Engineer: The target is a cold-shock protein from Microvirga: MMTDKVKSYDEAEGFGFIQPDDAGQDVFVNAIAVERAGLSDLVAGQMASFDTFIDRRSGMIAIHDVEAA

The starting binder is: NNEEEEEELAKFLEADELMSKIMKLIRRIMMIIKKAKKKGKGKSKKTKKRIRRLINRMIRYIELFVKRSDDEKKIEFARDTKEVFQRALKRL

Predicted starting complex, target first:
Amino acid sequence: MMTDKVKSYDEAEGFGFIQPDDAGQDVFVNAIAVERAGLSDLVAGQMASFDTFIDRRSGMIAIHDVEAA
Amino acid sequence: NNEEEEEELAKFLEADELMSKIMKLIRRIMMIIKKAKKKGKGKSKKTKKRIRRLINRMIRYIELFVKRSDDEKKIEFARDTKEVFQRALKRL
């Protein structure tokens, strides 16, 4: 797991983006993972821990699991 | 037709190829939603139809992925993604 700051989360759409403090790319997170962590949403500036994987073909990073930091 | 052709080709794809297609579709759908919100056209009939088509295609890839993968983390991610976008379909 890695710990980073939430950049934004769009509760109305049911998914969001997390930007690590020292990286420029947004990372996709599912509303289901947020709900599973017992959170109603993610607030910009919040620190959270993420379990991720990298899709090697696209180079995109996906969040499997979230925990409040 | 392209949708039927895509579904036939998907039957031969490996799990990691399916995951890549899923991830690319997520990005594409998110970009369409962001662009539509910026222009105030997020609820246009044309935009909703395009989003619905892409979500349905992604769900079919997810269904194939969960059958072919043995990676539990990726399977859970794919199932979560399917549920999130099925909820989005109901709101369109």

Analyst: The structures and binding effects here are all computed, and only experiments could confirm them.

Engineer: The first trial makes two swaps in the binder, R27K and R91E. R27 in helix 1 rests on target M60, and R91 in helix 3 hydrogen-bonds to the backbone of target A12 and E13.

Analyst: The pair is computed to be neutral, so the starting design remains the template. K27 only grazes M60, and E91 puts a negative charge near E13. A new salt bridge from binder K34 to target D10 replaces the one from binder K37.

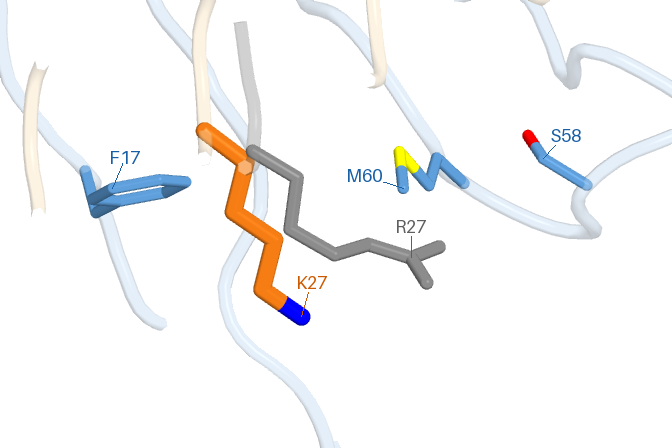
R27K beside target F17, S58 and M60, with the old side chain gray, the new one orange and target residues blue. These views use one predicted model apiece and draw its polar contacts as dashes; the text follows the consensus of the predictions, so the two can differ.

Engineer: What about E17Q, S20I, I26K and K37R? Binder E17 and S20 touch target R57, I26 meets target F28, and K37 pairs with target D10 and E13.

Analyst: This is expected to be a much weaker binder, with no reliable placement on the target. A charge against the F28 ring may be costly, but the four swaps can't be separated.

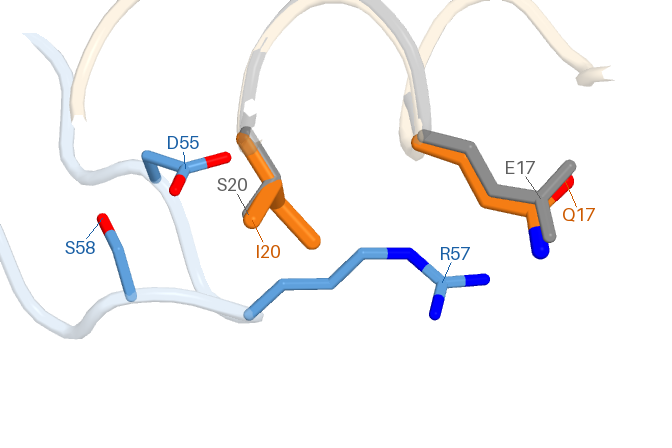
S20I and E17Q, overlaid on the earlier pose, near target D55, R57 and S58.

Engineer: Next is E76R in helix 3. The glutamate forms a salt bridge with target R36 and a hydrogen bond with target H64.

Analyst: Predicted binding is about the same, and the template stays. R76 gains a salt bridge to target D65 but sits near the positive R36, so the effects may cancel.

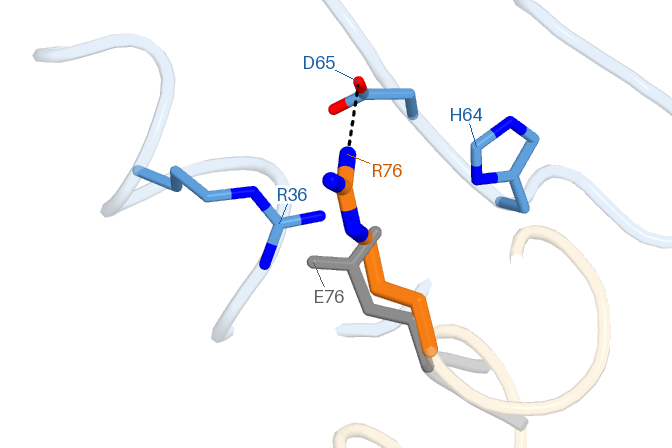
E76R with target R36, H64 and D65.

Engineer: And K34Y, where the helix 1 lysine lies against target F17?

Analyst: That swap is computed to be unfavorable. No dependable pose emerges, so contacts can't explain why.

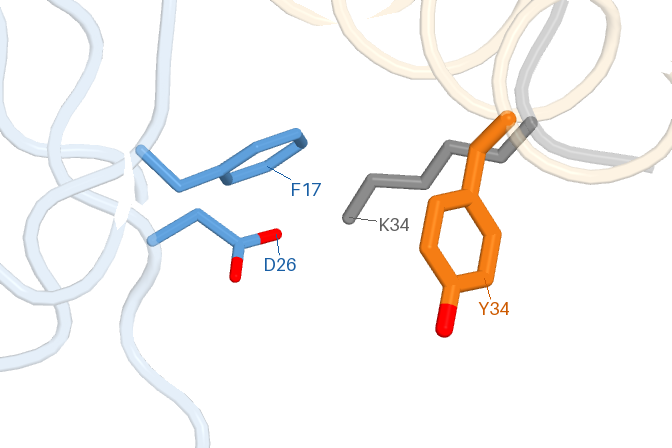
K34Y near target F17 and D26.

Engineer: Now E17K, S20T, M30S and K34T. The first two positions touch target R57, M30 covers target F15, F17 and F28, and K34 meets F17.

Analyst: The result is expected to be a much stronger binder and becomes the template. K17 still touches R57, and T20 hydrogen-bonds to target D55. S30 keeps F15 and F28, while T34 just brushes F15 and F17. Smaller side chains may let the helix settle against this aromatic patch, though no swap earns individual credit.

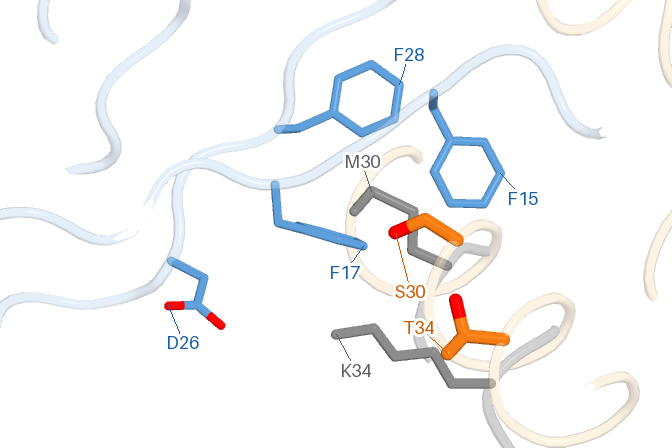
M30S and K34T beside target F15, F17, D26 and F28.

Engineer: What does K17Q do to that contact with target R57?

Analyst: The swap is computed to be neutral and isn't kept. Q17 hardly reaches R57, suggesting that this contact contributes little.

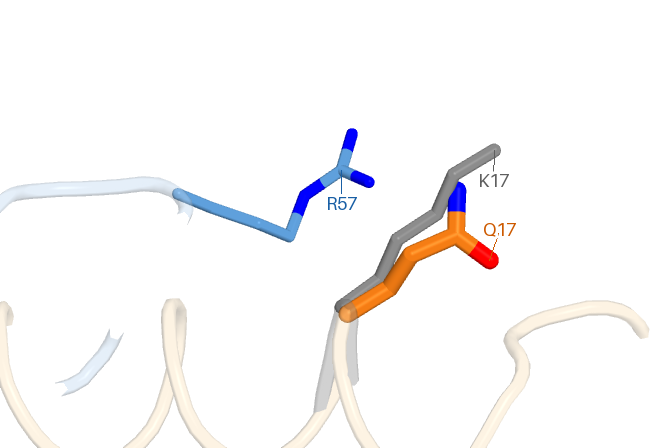
K17Q beside target R57.

Engineer: Take K73F with E83K, in helix 3. K73 pairs with target D51 and touches target F53 and H64, while E83 rests on target I32.

Analyst: Together they are computed to be unfavorable. F73 retains only H64, K83 stays on I32, and binder F77 loses target I63. The ring may disturb nearby packing, but the charge reversal could also matter.

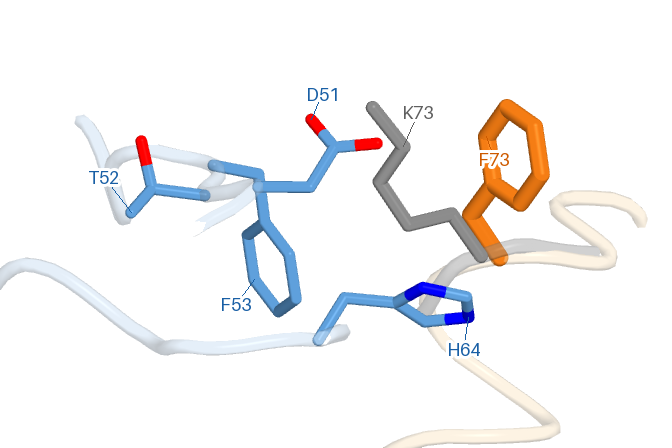
K73F among target D51, T52, F53 and H64.

Engineer: How about K17E, M23K, F77Y and R87K? On the target, K17 touches R57, M23 nestles among D55, M60, I61 and A62, F77 contacts F53, A62 and I63, and R87 pairs with E35.

Analyst: A much weaker binder is expected, and its pose is uncertain. Burying lysine in the largely nonpolar site of M23 is one plausible cause among the four.

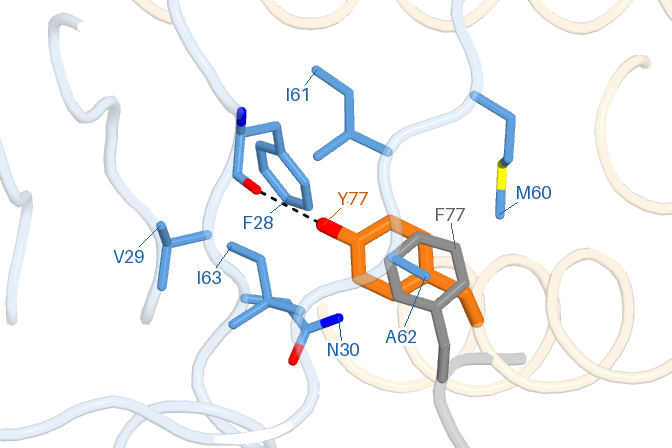
F77Y with target F28, N30, A62, I63 and their neighbors.

Engineer: This trial combines D16E and E76R. Binder D16 touches target R57, and E76 still engages target R36 and H64.

Analyst: The combination is computed to be favorable, making it the template. E16 lightly touches target D55 and R57, and R76 lies against target D65 in a salt bridge, though still near R36. E76R alone was neutral earlier, so the gain may depend on D16E or the remodelled helix 1.

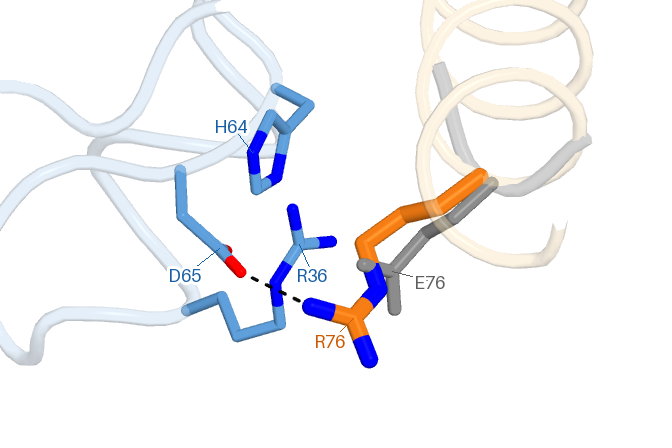
E76R beside target R36, H64 and D65.

Engineer: Then E6P and I26V, both in helix 1. E6 has no lasting target contact, and I26 leans on target F28.

Analyst: These are computed to be strongly unfavorable. V26 still meets F28 and P6 makes no steady contact, so the contacts explain little. Proline may disrupt the helix, or the shorter valine may fit less snugly.

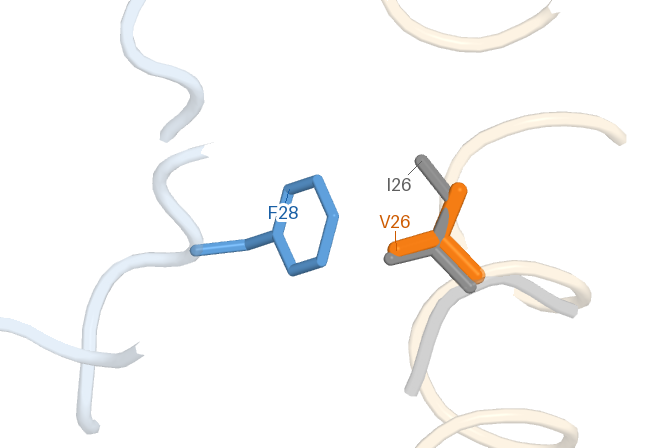
I26V against target F28.

Engineer: What of E3N and E83I? Binder E3 has no steady partner, and E83 touches target I32.

Analyst: Predicted binding barely moves, and neither swap is kept. N3 remains unengaged and I83 stays on I32, so that contact apparently doesn't need a charge.

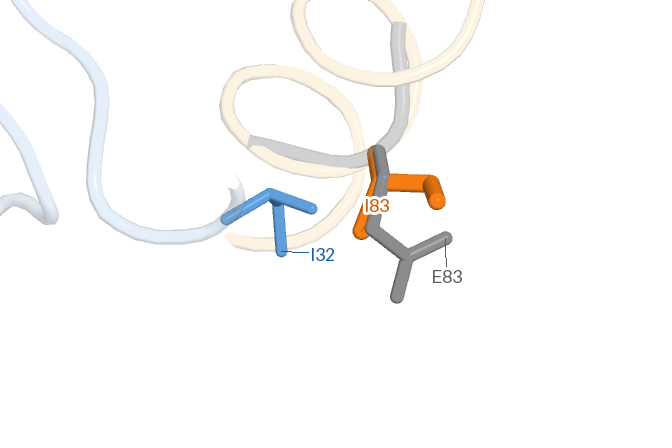
E83I against target I32.

Engineer: Next come K73L and T81V in helix 3. K73 now touches just target H64, and T81 has no consistent contact.

Analyst: This is expected to be a stronger binder, and it takes over as the template. L73 keeps H64, and V81 grazes target F28. Both swaps remove polar groups near target rings, which may make the surface easier to bury.

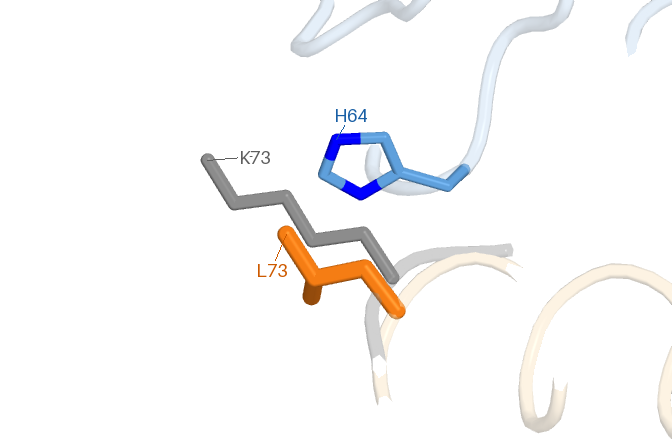
K73L beside target H64.

Engineer: And K17R with D80I? K17 touches target R57, while D80 in helix 3 meets target I32 and forms a salt bridge with target R36.

Analyst: The pair is computed to be very unfavorable, with no trustworthy pose. Isoleucine can't balance the charge of R36, a likely cost, though R17 may contribute.

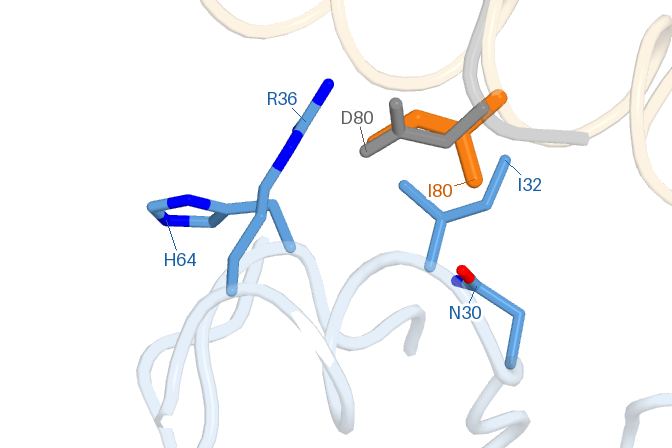
D80I among target N30, I32, R36 and H64.

Engineer: Consider K43N with D80Q. Binder K43, in a loop, pairs with target E13, and D80 with target R36.

Analyst: Here a far weaker binder is expected, again without a settled pose. Both swaps remove a salt-bridging charge. Two setbacks involving D80 suggest that its acid matters, although neither isolates it.

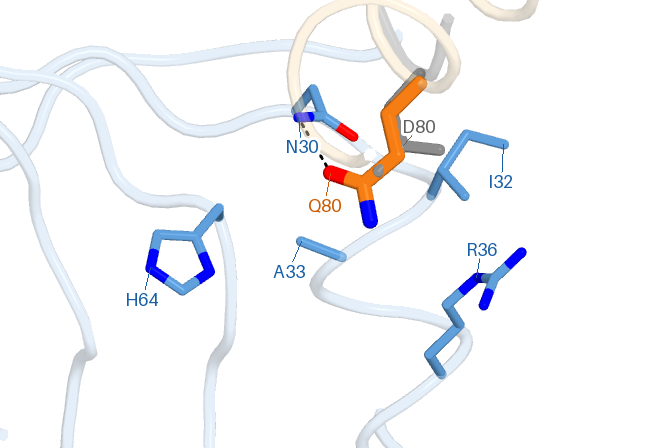
D80Q near target N30, I32, A33, R36 and H64.

Engineer: What about F77Y alone? The binder's ring sits against target F53, A62, I63 and H64.

Analyst: It is computed to be favorable and joins the template. Y77 keeps all those partners, and binder M23 regains a contact with target I61. Tyrosine may fill the site better, though no new hydrogen bond explains the gain. The earlier loss involving F77Y probably came from its companion swaps.

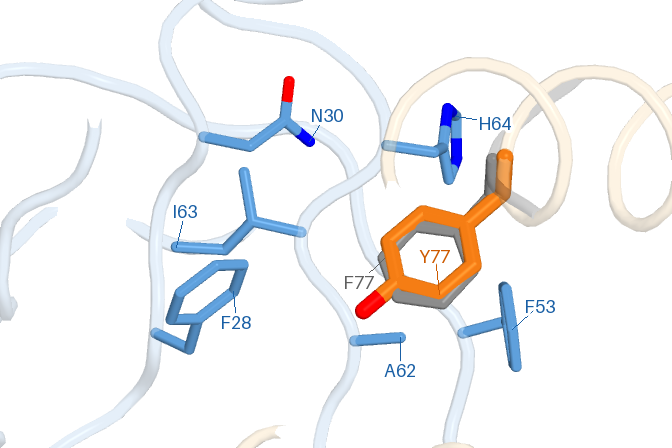
F77Y with target F28, N30, F53, A62, I63 and H64.

Engineer: Now K17I and K24L in helix 1. K17 contacts target R57, and K24 scarcely reaches target M60.

Analyst: The computed effect is negligible, so the template holds. I17 keeps R57 and L24 settles on M60, but extra nonpolar contact here seems to add little.

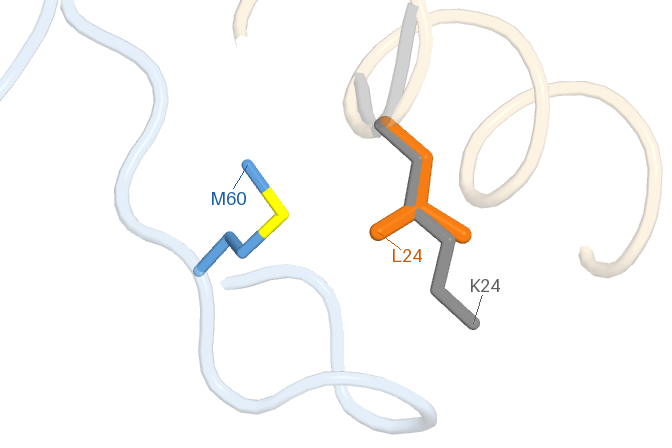
K24L beside target M60.

Engineer: How do M23E and L73F fare? M23 sits among target D55, M60, I61 and A62, and L73 touches target H64.

Analyst: They are computed to be highly unfavorable. E23 only skims target G59 and M60, while F73 meets target F53 and H64. Binder M19 loses F53, and binder T20 loses its hydrogen bond to D55. An acid probably suits a nonpolar site beside D55 poorly, but F73 also appeared in an earlier setback.

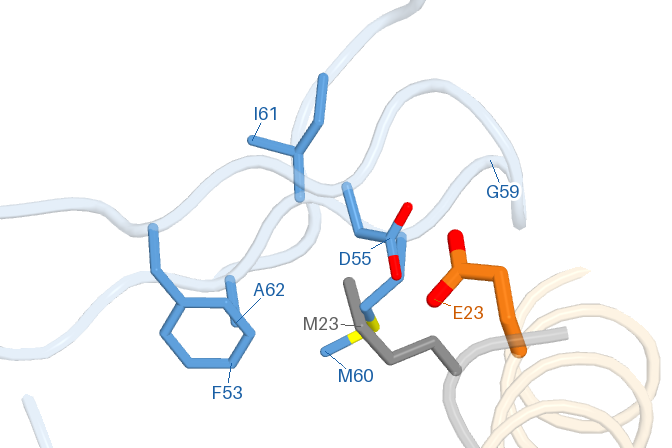
M23E among target F53, D55, G59, M60, I61 and A62.

Engineer: And L73Q with Y77S? L73 rests on target H64, and Y77 spans target F53, A62, I63 and H64.

Analyst: Expect a much weaker binder, with no clear predicted pose. Serine probably leaves a gap where the ring sat, and glutamine may add to the cost.

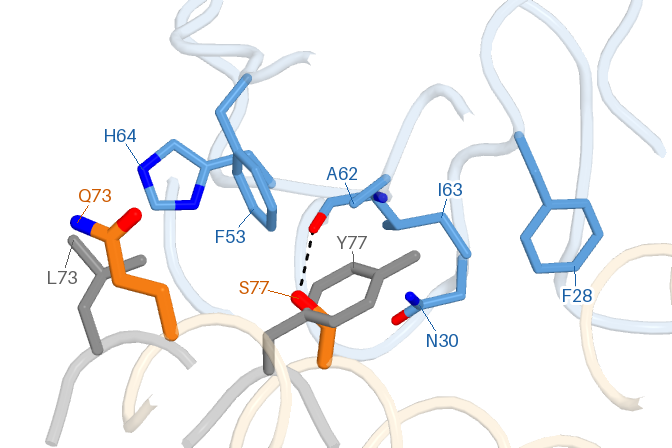
Y77S and L73Q near target F53, A62, I63, H64 and their neighbors.

Engineer: What about R27K alone? The binder's arginine now touches target Q25 and M60.

Analyst: It is computed to be neutral and isn't adopted. K27 keeps M60 but loses Q25, a contact that appears dispensable.

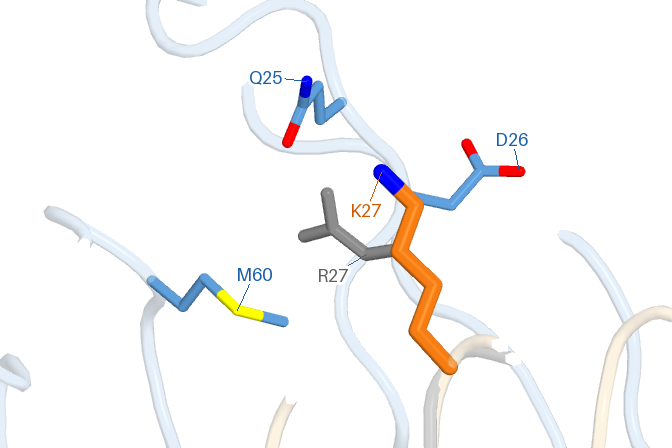
R27K beside target Q25, D26 and M60.

Engineer: Which design comes out best overall?

Analyst: The template carrying D16E, E17K, S20T, M30S, K34T, K73L, E76R, F77Y and T81V, which is expected to be a much stronger binder than the start. Its sequence is: NNEEEEEELAKFLEAEKLMTKIMKLIRRISMIITKAKKKGKGKSKKTKKRIRRLINRMIRYIELFVKRSDDELKIRYARDVKEVFQRALKRL

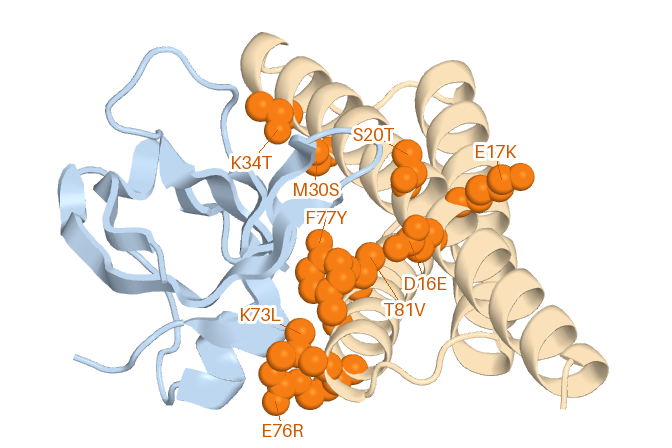
The final complex, with the target pale blue, the binder pale orange and the side chains that differ from the start as orange spheres.

Engineer: So what does this target want from a binder?

Analyst: The predictions favor two helices covering its aromatic and nonpolar face. Binder M23 lies against target M60, I61 and A62, binder I26 and F85 meet target F28, and tyrosine at 77 spans target F53 through to H64. Y77 is the only gain traced to a single swap. As parts of favorable groups, small residues suit binder positions 30 and 34 near target F15 and F17, threonine suits 20 beside target D55, and leucine and valine suit 73 and 81.

Around that core, the predictions favor keeping binder D80 paired with target R36, and the best design also pairs binder R76 with target D65 and binder K43 with target E13. Binder positions 17, 24, 27 and 83 tolerate some variety. They argue against tyrosine at 34 and, less certainly because the swaps came in groups, against charges at 23 or 26, phenylalanine at 73, a small residue at 77, losing the acid at 80, and proline in helix 1.